Nanobody mutations against an Acaulospora morrowiae protein

The target is 4198_t:CDS:1 from Acaulospora morrowiae, or possibly one domain of it.

Target sequence: MEILDTRERLEEATSDEEAKIIQNESEARIERIIKKLSIAFKSKDLSRAKELTVKLQYWYNIRKAAVEWFPGKRAEIQH

The binder is a nanobody of 113 residues, which starts as: DVQLQASGGGSVQAGGSLRLSCVASQNISSNHFGGWYRQVPGSQRERVALIYRESTVYAGSVEGRFTISRDNAKNSIYLQMNNLKPEDSAVYYCRASIGRSYWGQGTQVTVSS

Predicted starting complex, target first:
Amino acid sequence: MEILDTRERLEEATSDEEAKIIQNESEARIERIIKKLSIAFKSKDLSRAKELTVKLQYWYNIRKAAVEWFPGKRAEIQH
Amino acid sequence: DVQLQASGGGSVQAGGSLRLSCVASQNISSNHFGGWYRQVPGSQRERVALIYRESTVYAGSVEGRFTISRDNAKNSIYLQMNNLKPEDSAVYYCRASIGRSYWGQGTQVTVSS
Repeated sequence: MEILDTRERLEEATSDEEAKIIQNESEARIERIIKKLSIAFKSKDLSRAKELTVKLQYWYNIRKAAVEWFPGKRAEIQH
Repeated sequence: DVQLQASGGGSVQAGGSLRLSCVASQNISSNHFGGWYRQVPGSQRERVALIYRESTVYAGSVEGRFTISRDNAKNSIYLQMNNLKPEDSAVYYCRASIGRSYWGQGTQVTVSS
């Protein structure tokens, strides 16, 4: 839920500042997930580790999209 | 330039079903954000359903009745609408992020009592 809400917010961003906020949120979630993933591996909870890895991929992709965001990006990406 | 062509709207009686299609002029993958939105005259456009990778989310008013899906081979995003109600009447717009954000032209859905 939070993943799709955040991804939609990035789609609606109209300024570098809005995109930076989403980048920062994504980075914070990535850090928390990495800590939880370490715990899951140490406790050998592989089902939890798989869930966390999938979430990590989603947040990494959102972070990447936020880092690459700018108002004119859409026109220049049409190549 | 990417174009999204929305279609599948029409008139139907309450309780009926419709399937909306949104065809992109370029390839779509699971890494592309997509969705359906709707707008009634005089109101803001509202979220109906979103899809991103394997995740979906729905507006509460349509959950259990509508299903969003993607067929990458056909460059399409679909909205299956079941058990339609008069309050579902609106212009439905698809949206896809393919390098940038694109909107379809809209397709009218009219549900009569």

The starting site is mainly helical. One part is largely nonpolar, around the target's Met1, Leu4 and Tyr58, and faces the binder's CDR2 loop. The other is charged, with the target's Asp5, Arg7, Glu8, Glu11 and Glu12 meeting CDR1, CDR3 and the framework. Numbering is sequential along each chain and follows no antibody scheme.

Every structure and outcome here comes from a prediction model, and no binding has been measured. Each mutant is built on the incumbent, the best design so far, and compared with it. Mutations are always in the binder.

Problem. The binder's Val57, in CDR2, rests on target Met1 and Leu4. Its Ser101, in CDR3, hydrogen-bonds to target Glu11 and touches Arg74. What do p.Val57Leu and p.Ser101Glu do together?

Solution. Predicted affinity falls, and the model finds no reliable pose. A glutamate beside target Glu11 may be repelled, though this mutant alone cannot separate the two mutations.

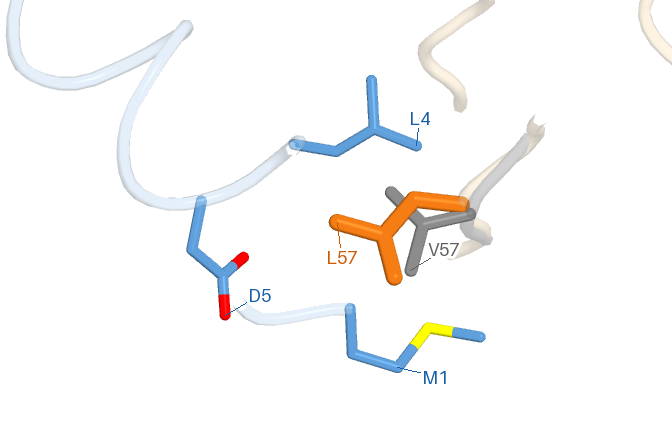
Here p.Val57Leu is overlaid on the earlier pose near target Met1, Leu4 and Asp5, with the old side chain gray, the new one orange and the target blue. Each close-up shows one of several predicted models, with close polar atoms joined by dashes; only those that persist from model to model count as bonds in the text.

Problem. Binder Thr56 only grazes target Met1 and Leu4, while binder Ser97 hydrogen-bonds to Arg7 and Glu11. How do p.Thr56Phe and p.Ser97Tyr fare?

Solution. The mutant comes out behind in the prediction, with its placement uncertain. A tyrosine may be too large for the serine's polar niche, although the phenylalanine could also contribute.

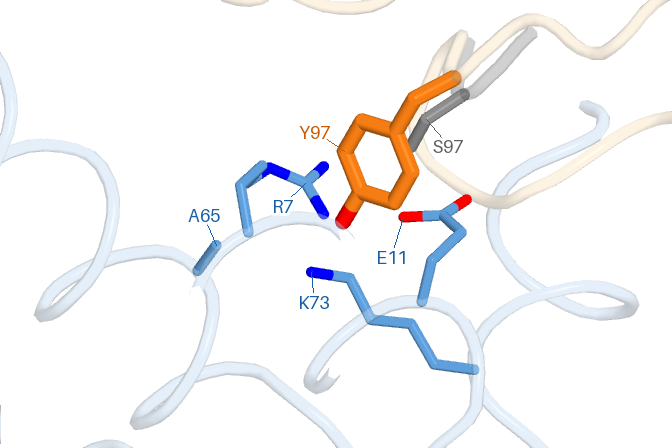
The mutation p.Ser97Tyr, overlaid near target Arg7, Glu11, Ala65 and Lys73.

Problem. What about p.Val57Leu alone, where the valine lies against target Met1 and Leu4?

Solution. Predicted affinity rises, and this mutant becomes the incumbent. Leucine keeps both partners and perhaps fits their nonpolar surface more closely. The earlier loss therefore points to p.Ser101Glu.

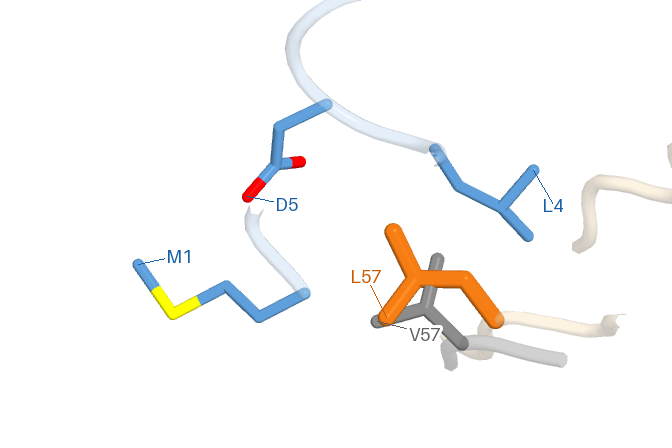
The mutation p.Val57Leu beside target Met1, Leu4 and Asp5.

Problem. In CDR1, binder Phe33 lies across target Arg7, Glu8 and Glu11. Binder Ser97 now hydrogen-bonds to Glu11 only. What follows from p.Phe33Asn with p.Ser97Asp?

Solution. By the model, the mutant is far less likely to bind, and no dependable pose emerges. Asparagine offers less packing surface than the ring, and aspartate brings negative charge toward Glu11. Either could be costly.

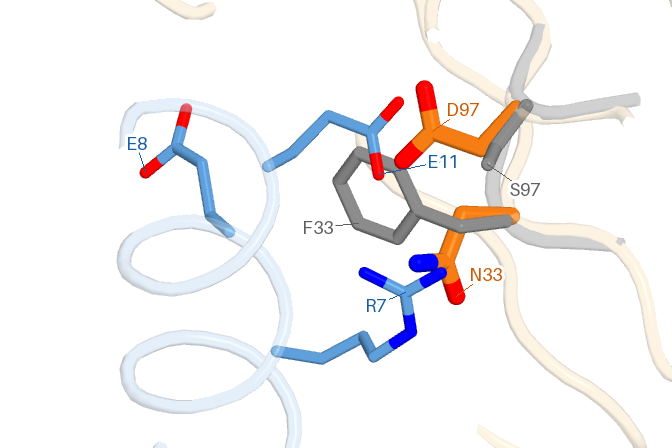
The mutations p.Phe33Asn and p.Ser97Asp, overlaid near target Arg7, Glu8 and Glu11.

Problem. Binder Ser55 touches target Leu4 and Tyr58, with a backbone hydrogen bond to the latter, and binder Ser101 bonds to Glu11. What happens with p.Ser55Phe and p.Ser101Thr?

Solution. The pair is far inferior by the score and cannot be placed with confidence. A rigid ring at 55 or an extra methyl at 101 might crowd the interface.

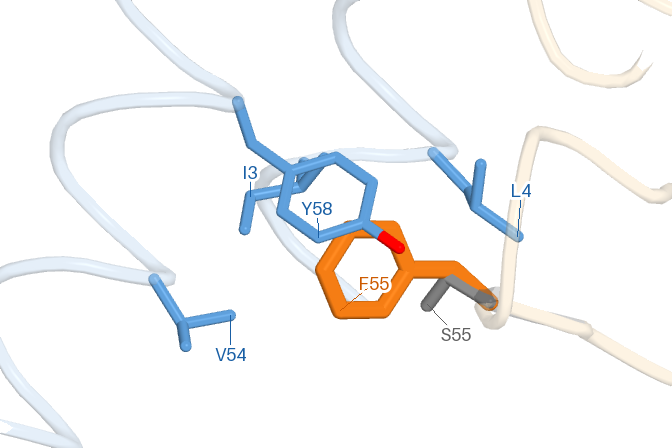
The mutation p.Ser55Phe, overlaid near target Ile3, Leu4, Val54 and Tyr58.

Problem. Binder Ser55 still sits against target Leu4 and Tyr58, and Tyr102 in CDR3 has no lasting contact. Where do p.Ser55Asp and p.Tyr102Asp lead?

Solution. Predicted affinity falls sharply, leaving the pose unresolved. Burying a carboxylate against nonpolar residues is probably unfavorable, and losing Tyr102 might separately unsettle the loop.

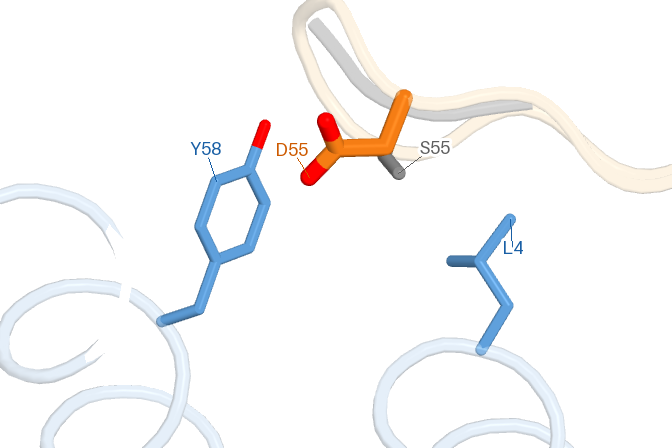
The mutation p.Ser55Asp, overlaid near target Leu4 and Tyr58.

Problem. In CDR2, binder Arg53 leans on target Tyr58, and binder Leu57 on Met1 and Leu4. What is the effect of p.Arg53Thr with p.Leu57Phe?

Solution. This mutant comes out far behind in the prediction, without a trustworthy pose. Threonine may be too short to reach Tyr58, or phenylalanine too bulky for its place.

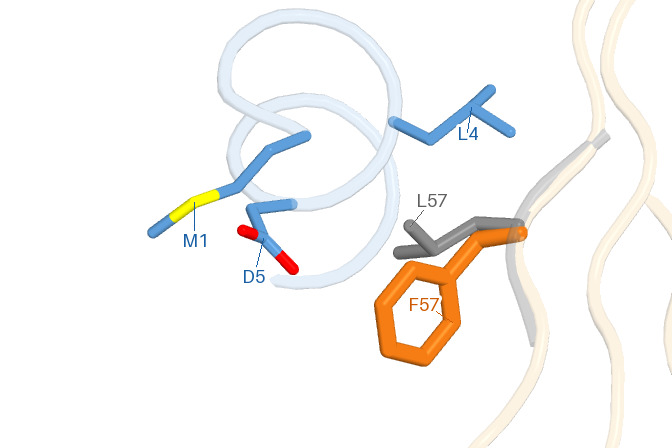
The mutation p.Leu57Phe, overlaid near target Met1, Leu4 and Asp5.

Problem. Binder Tyr52, also in CDR2, packs against target Leu4, Arg7 and Tyr58. What does p.Tyr52Asn do?

Solution. The mutant is much less likely to bind, by the model, which settles on no clear arrangement. Here a single mutation is responsible. A small polar amide presumably cannot supply the nonpolar contact that Leu4 and Tyr58 invite.

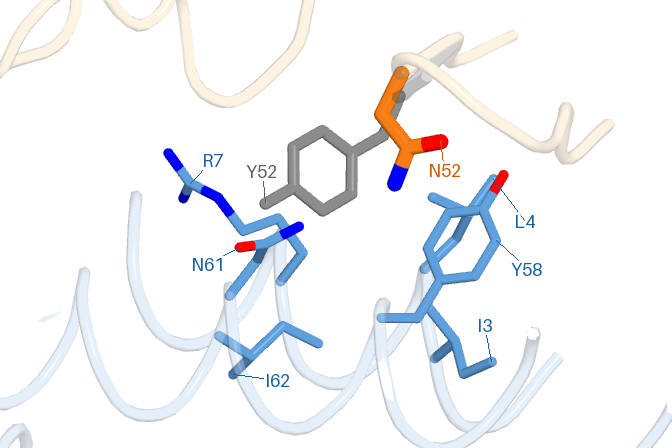
The mutation p.Tyr52Asn, overlaid near target Leu4, Arg7, Tyr58 and Ile62.

Problem. In CDR3, binder Gly99 makes no regular contact, and Arg100 just brushes target Glu11 and Gly72. How do p.Gly99Tyr and p.Arg100Glu compare?

Solution. They are far inferior by the score, and the pose is uncertain. Such sparse contacts explain little. The loop may need glycine's flexibility, or the charge reversal may suit the acidic surroundings poorly.

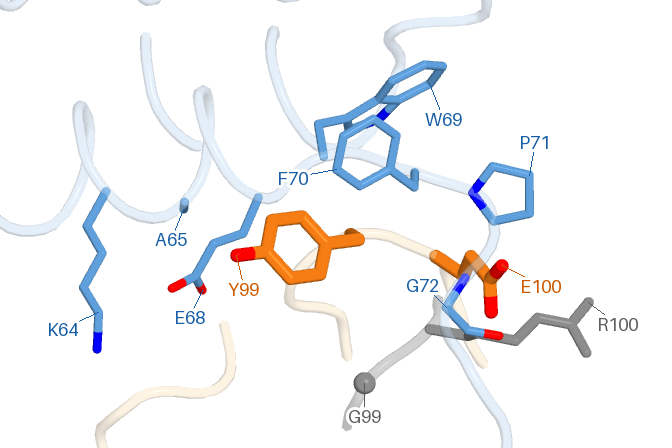
The mutations p.Gly99Tyr and p.Arg100Glu, overlaid near target Glu68, Trp69, Phe70 and Gly72.

Problem. Binder Phe33 covers target Arg7, Glu8 and Glu11, and binder Leu57 meets Met1 and Leu4. What if both become tyrosine, through p.Phe33Tyr and p.Leu57Tyr?

Solution. Predicted affinity falls steeply, and no convincing complex forms in the model. The added hydroxyl at 33 may lack room, or the ring at 57 may be too large.

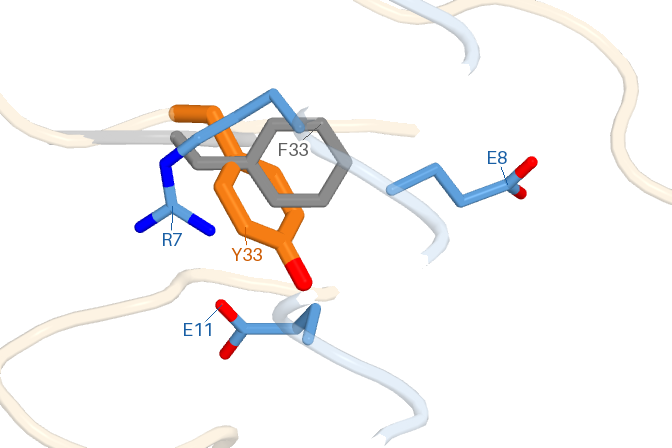
The mutation p.Phe33Tyr, overlaid near target Arg7, Glu8 and Glu11.

Problem. Binder Glu54, in CDR2, has a backbone hydrogen bond with target Tyr58, and binder Ser101 bonds to Glu11. What comes of p.Glu54Asp and p.Ser101Asp?

Solution. The prediction puts the mutant far behind, with no firm pose. As with glutamate at 101, repulsion from Glu11 is plausible, but the shorter side chain at 54 may also matter.

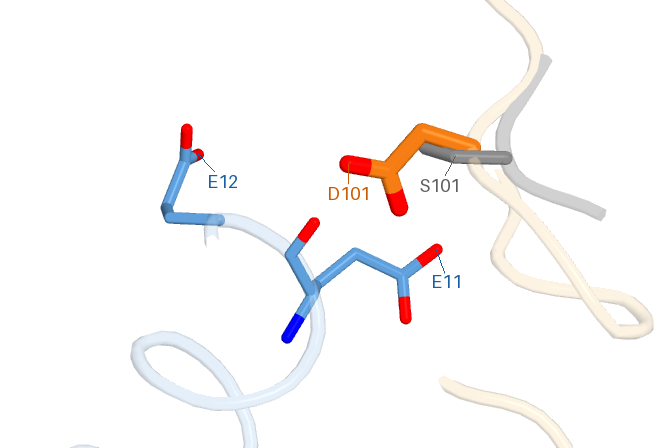
The mutation p.Ser101Asp, overlaid near target Glu11 and Glu12.

Problem. Binder Tyr52 contacts target Leu4, Arg7 and Tyr58, while binder Ser55 contacts Leu4 and Tyr58. What do p.Tyr52Leu and p.Ser55Leu bring?

Solution. The mutant is superior by the score and takes over as incumbent. Leu52 keeps Leu4 and Tyr58 but lets go of Arg7, which regains its hydrogen bond with binder Ser97. Leu55 loses the backbone hydrogen bond but adds target Ile3 to its packing. Aliphatic side chains seem to suit this nonpolar patch, though neither leucine can be credited alone.

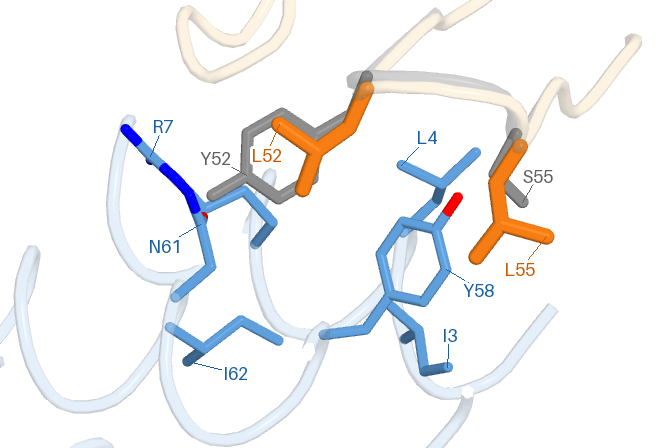
The mutations p.Tyr52Leu and p.Ser55Leu among target Ile3, Leu4, Arg7 and Tyr58.

Problem. Binder Arg53 rests on target Tyr58, and binder Leu57 now touches only Leu4. What results from p.Arg53Trp with p.Leu57Phe?

Solution. Predicted affinity falls a long way. Trp53 still meets Tyr58, while Phe57 trades Leu4 for Met1. Binder Phe33 picks up Leu4, but binder Leu52 and Glu54 lose their contacts with Tyr58, and Ser101 stops packing against Glu11. The rings may shift the binder's seating. Every mutant with a ring at 57 has lost, though each carries a second mutation.

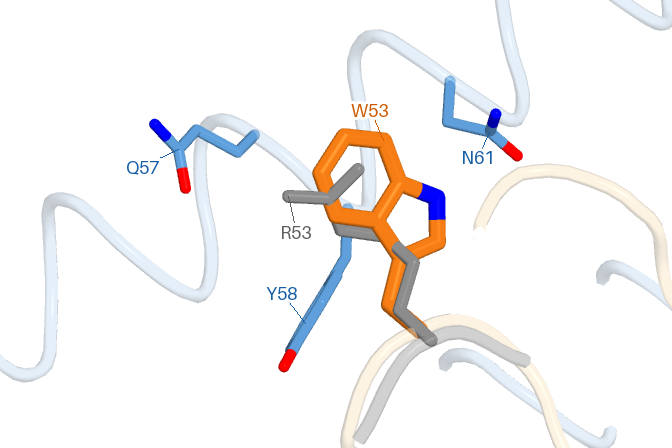
The mutation p.Arg53Trp beside target Gln57, Tyr58 and Asn61.

Problem. Binder Ser30, in CDR1, has no steady partner, and binder Leu52 sits on target Leu4 and Tyr58. How do p.Ser30Asp and p.Leu52Gly turn out?

Solution. By the model, binding becomes far less likely, and the pose is unreliable. Glycine removes the side chain at 52, which fits the need for nonpolar bulk suggested by asparagine. An effect of Asp30 cannot be excluded.

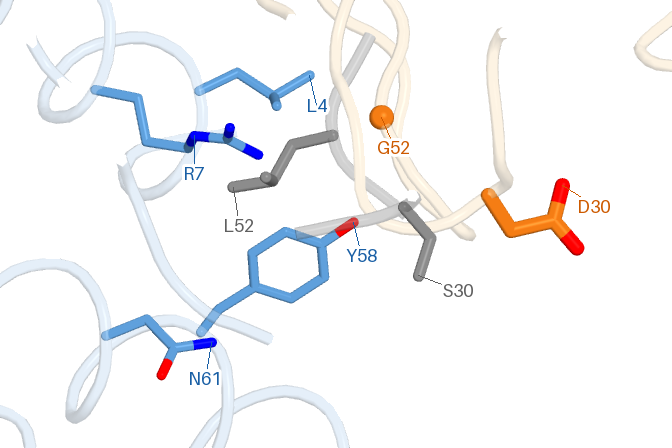
The mutations p.Ser30Asp and p.Leu52Gly, with target Leu4, Arg7, Tyr58 and Asn61.

Problem. Binder Leu55 spans target Ile3, Leu4 and Tyr58, and binder Leu57 touches Leu4. What happens under p.Leu55Gly and p.Leu57Thr?

Solution. The mutant is far inferior by the score, with no well-defined placement. Both side chains shrink, and glycine in particular would probably leave the nonpolar patch uncovered.

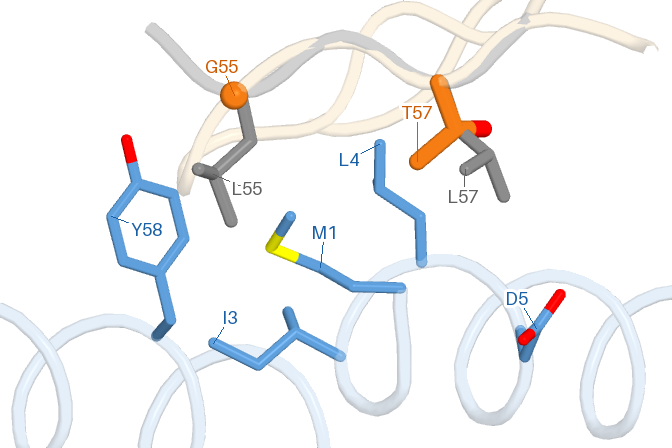
The mutations p.Leu55Gly and p.Leu57Thr, overlaid near target Met1, Ile3, Leu4 and Tyr58.

Problem. Binder Gly34, in CDR1, makes no consistent contact, and binder Arg53 lies against target Tyr58. What do p.Gly34Leu and p.Arg53Tyr do?

Solution. The mutant comes out ahead in the prediction and is the new incumbent. Tyr53 packs against target Gln57, Tyr58 and Asn61 and hydrogen-bonds to Asn61, which also gains a backbone hydrogen bond with binder Asn31. Binder Phe33 adds Leu4 and Arg47 packs against Glu8, while Leu52 and Glu54 give up contacts with Tyr58. A ring with a hydroxyl plausibly suits this partly polar edge. Leu34 stays clear of the target but could act within the nanobody.

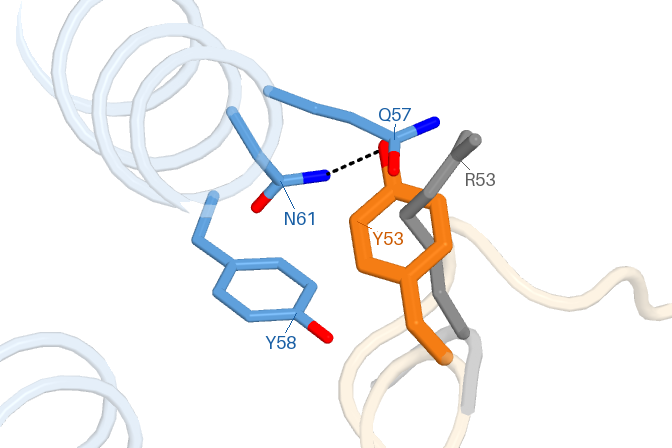
The mutation p.Arg53Tyr beside target Gln57, Tyr58 and Asn61.

Problem. Binder Leu57 contacts target Met1 and Leu4. Binder Ser101 hydrogen-bonds to Glu11, now touches Arg74 and Ala75, and pairs backbone to backbone with Lys73. What follows from p.Leu57Thr and p.Ser101Gly?

Solution. Predicted affinity rises, so both mutations are carried forward. Thr57 keeps both partners, while Gly101 retains only the backbone bond with Lys73. Binder Arg45 gains target Ile77, and the recent packing of Phe33 on Leu4 and Arg47 on Glu8 disappears. These contacts do not readily explain the gain, though glycine may let CDR3 settle against the target's loop. Since threonine is tolerated here, its earlier loss more likely reflects Gly55.

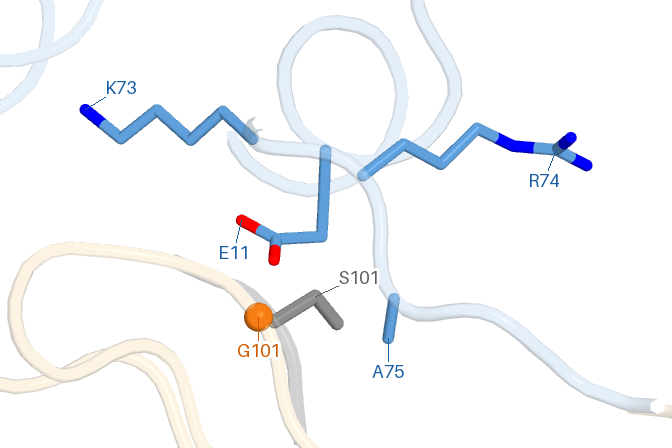
The mutation p.Ser101Gly near target Glu11, Lys73, Arg74 and Ala75.

Problem. Binder Tyr53 engages target Gln57, Tyr58 and Asn61, and binder Leu55 covers Met1, Ile3, Leu4 and Tyr58. How do p.Tyr53Arg and p.Leu55Gln fare?

Solution. The mutant is far less likely to bind, by the model. Arg53 touches Tyr58 and hydrogen-bonds to Gln57 but loses Asn61. Gln55 bonds to Met1's backbone, has a backbone bond with Tyr58, and still packs against Leu4 and Tyr58, but loses Ile3. Binder Leu52 regains Tyr58, and Glu54 exchanges its contacts there for a backbone bond. The new hydrogen bonds apparently do not repay the lost packing.

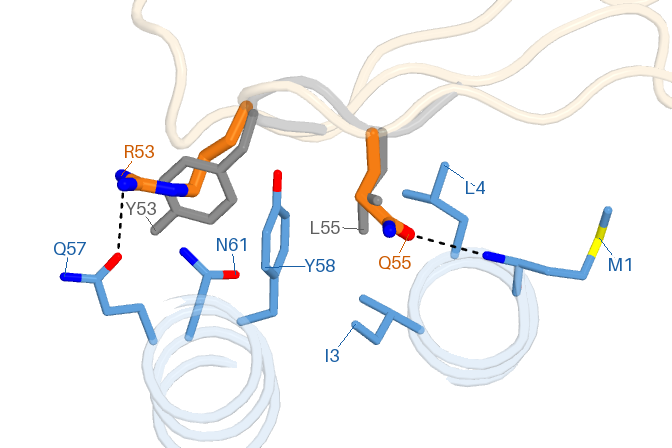
The mutations p.Tyr53Arg and p.Leu55Gln among target Met1, Ile3, Leu4, Gln57, Tyr58 and Asn61.

The best design overall thus carries p.Gly34Leu, p.Tyr52Leu, p.Arg53Tyr, p.Ser55Leu, p.Val57Thr and p.Ser101Gly. It comes out far ahead of the start in the prediction, with a confidently modelled interface.

Final sequence: DVQLQASGGGSVQAGGSLRLSCVASQNISSNHFLGWYRQVPGSQRERVALILYELTTYAGSVEGRFTISRDNAKNSIYLQMNNLKPEDSAVYYCRASIGRGYWGQGTQVTVSS

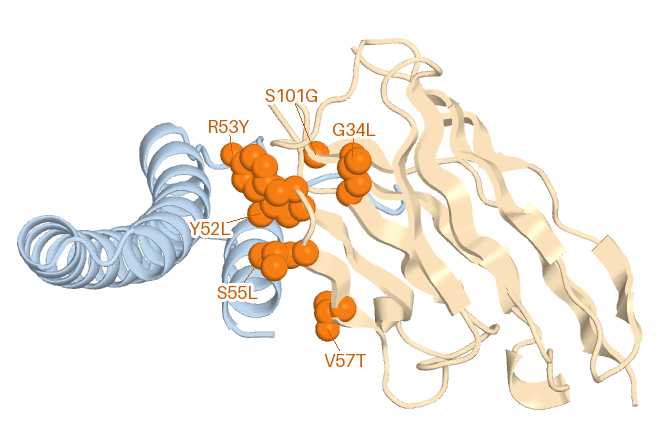
The whole final complex, with the target pale blue, the binder pale orange and the side chains that differ from the start as orange spheres.

What does this target want from a binder? Over its Met1, Ile3, Leu4 and Tyr58, the predictions favor nonpolar packing, with leucine at binder positions 52 and 55 beside the original Leu50, and a modest leucine or threonine at 57. At 53 they favor tyrosine, which both packs and hydrogen-bonds to target Asn61.

On the charged side, the favored design keeps binder Phe33 across target Arg7, Glu8 and Glu11, and a small Ser97 bonding to Arg7 and Glu11. Binder Arg47 forms salt bridges with Asp5 and Glu8, Arg95 forms one with Glu12, and Tyr37 bonds to Glu8, although these three positions are never varied. Binder Arg100 and Gly101 meet the target's loop at Gly72 and Lys73.

The predictions disfavor acidic residues near target Glu11, asparagine or glycine at binder 52, glycine, aspartate, glutamine or phenylalanine at 55, and rings at 57. Most of these warnings rest on paired mutations, so the firmest are those against asparagine at 52 and glutamate at 101.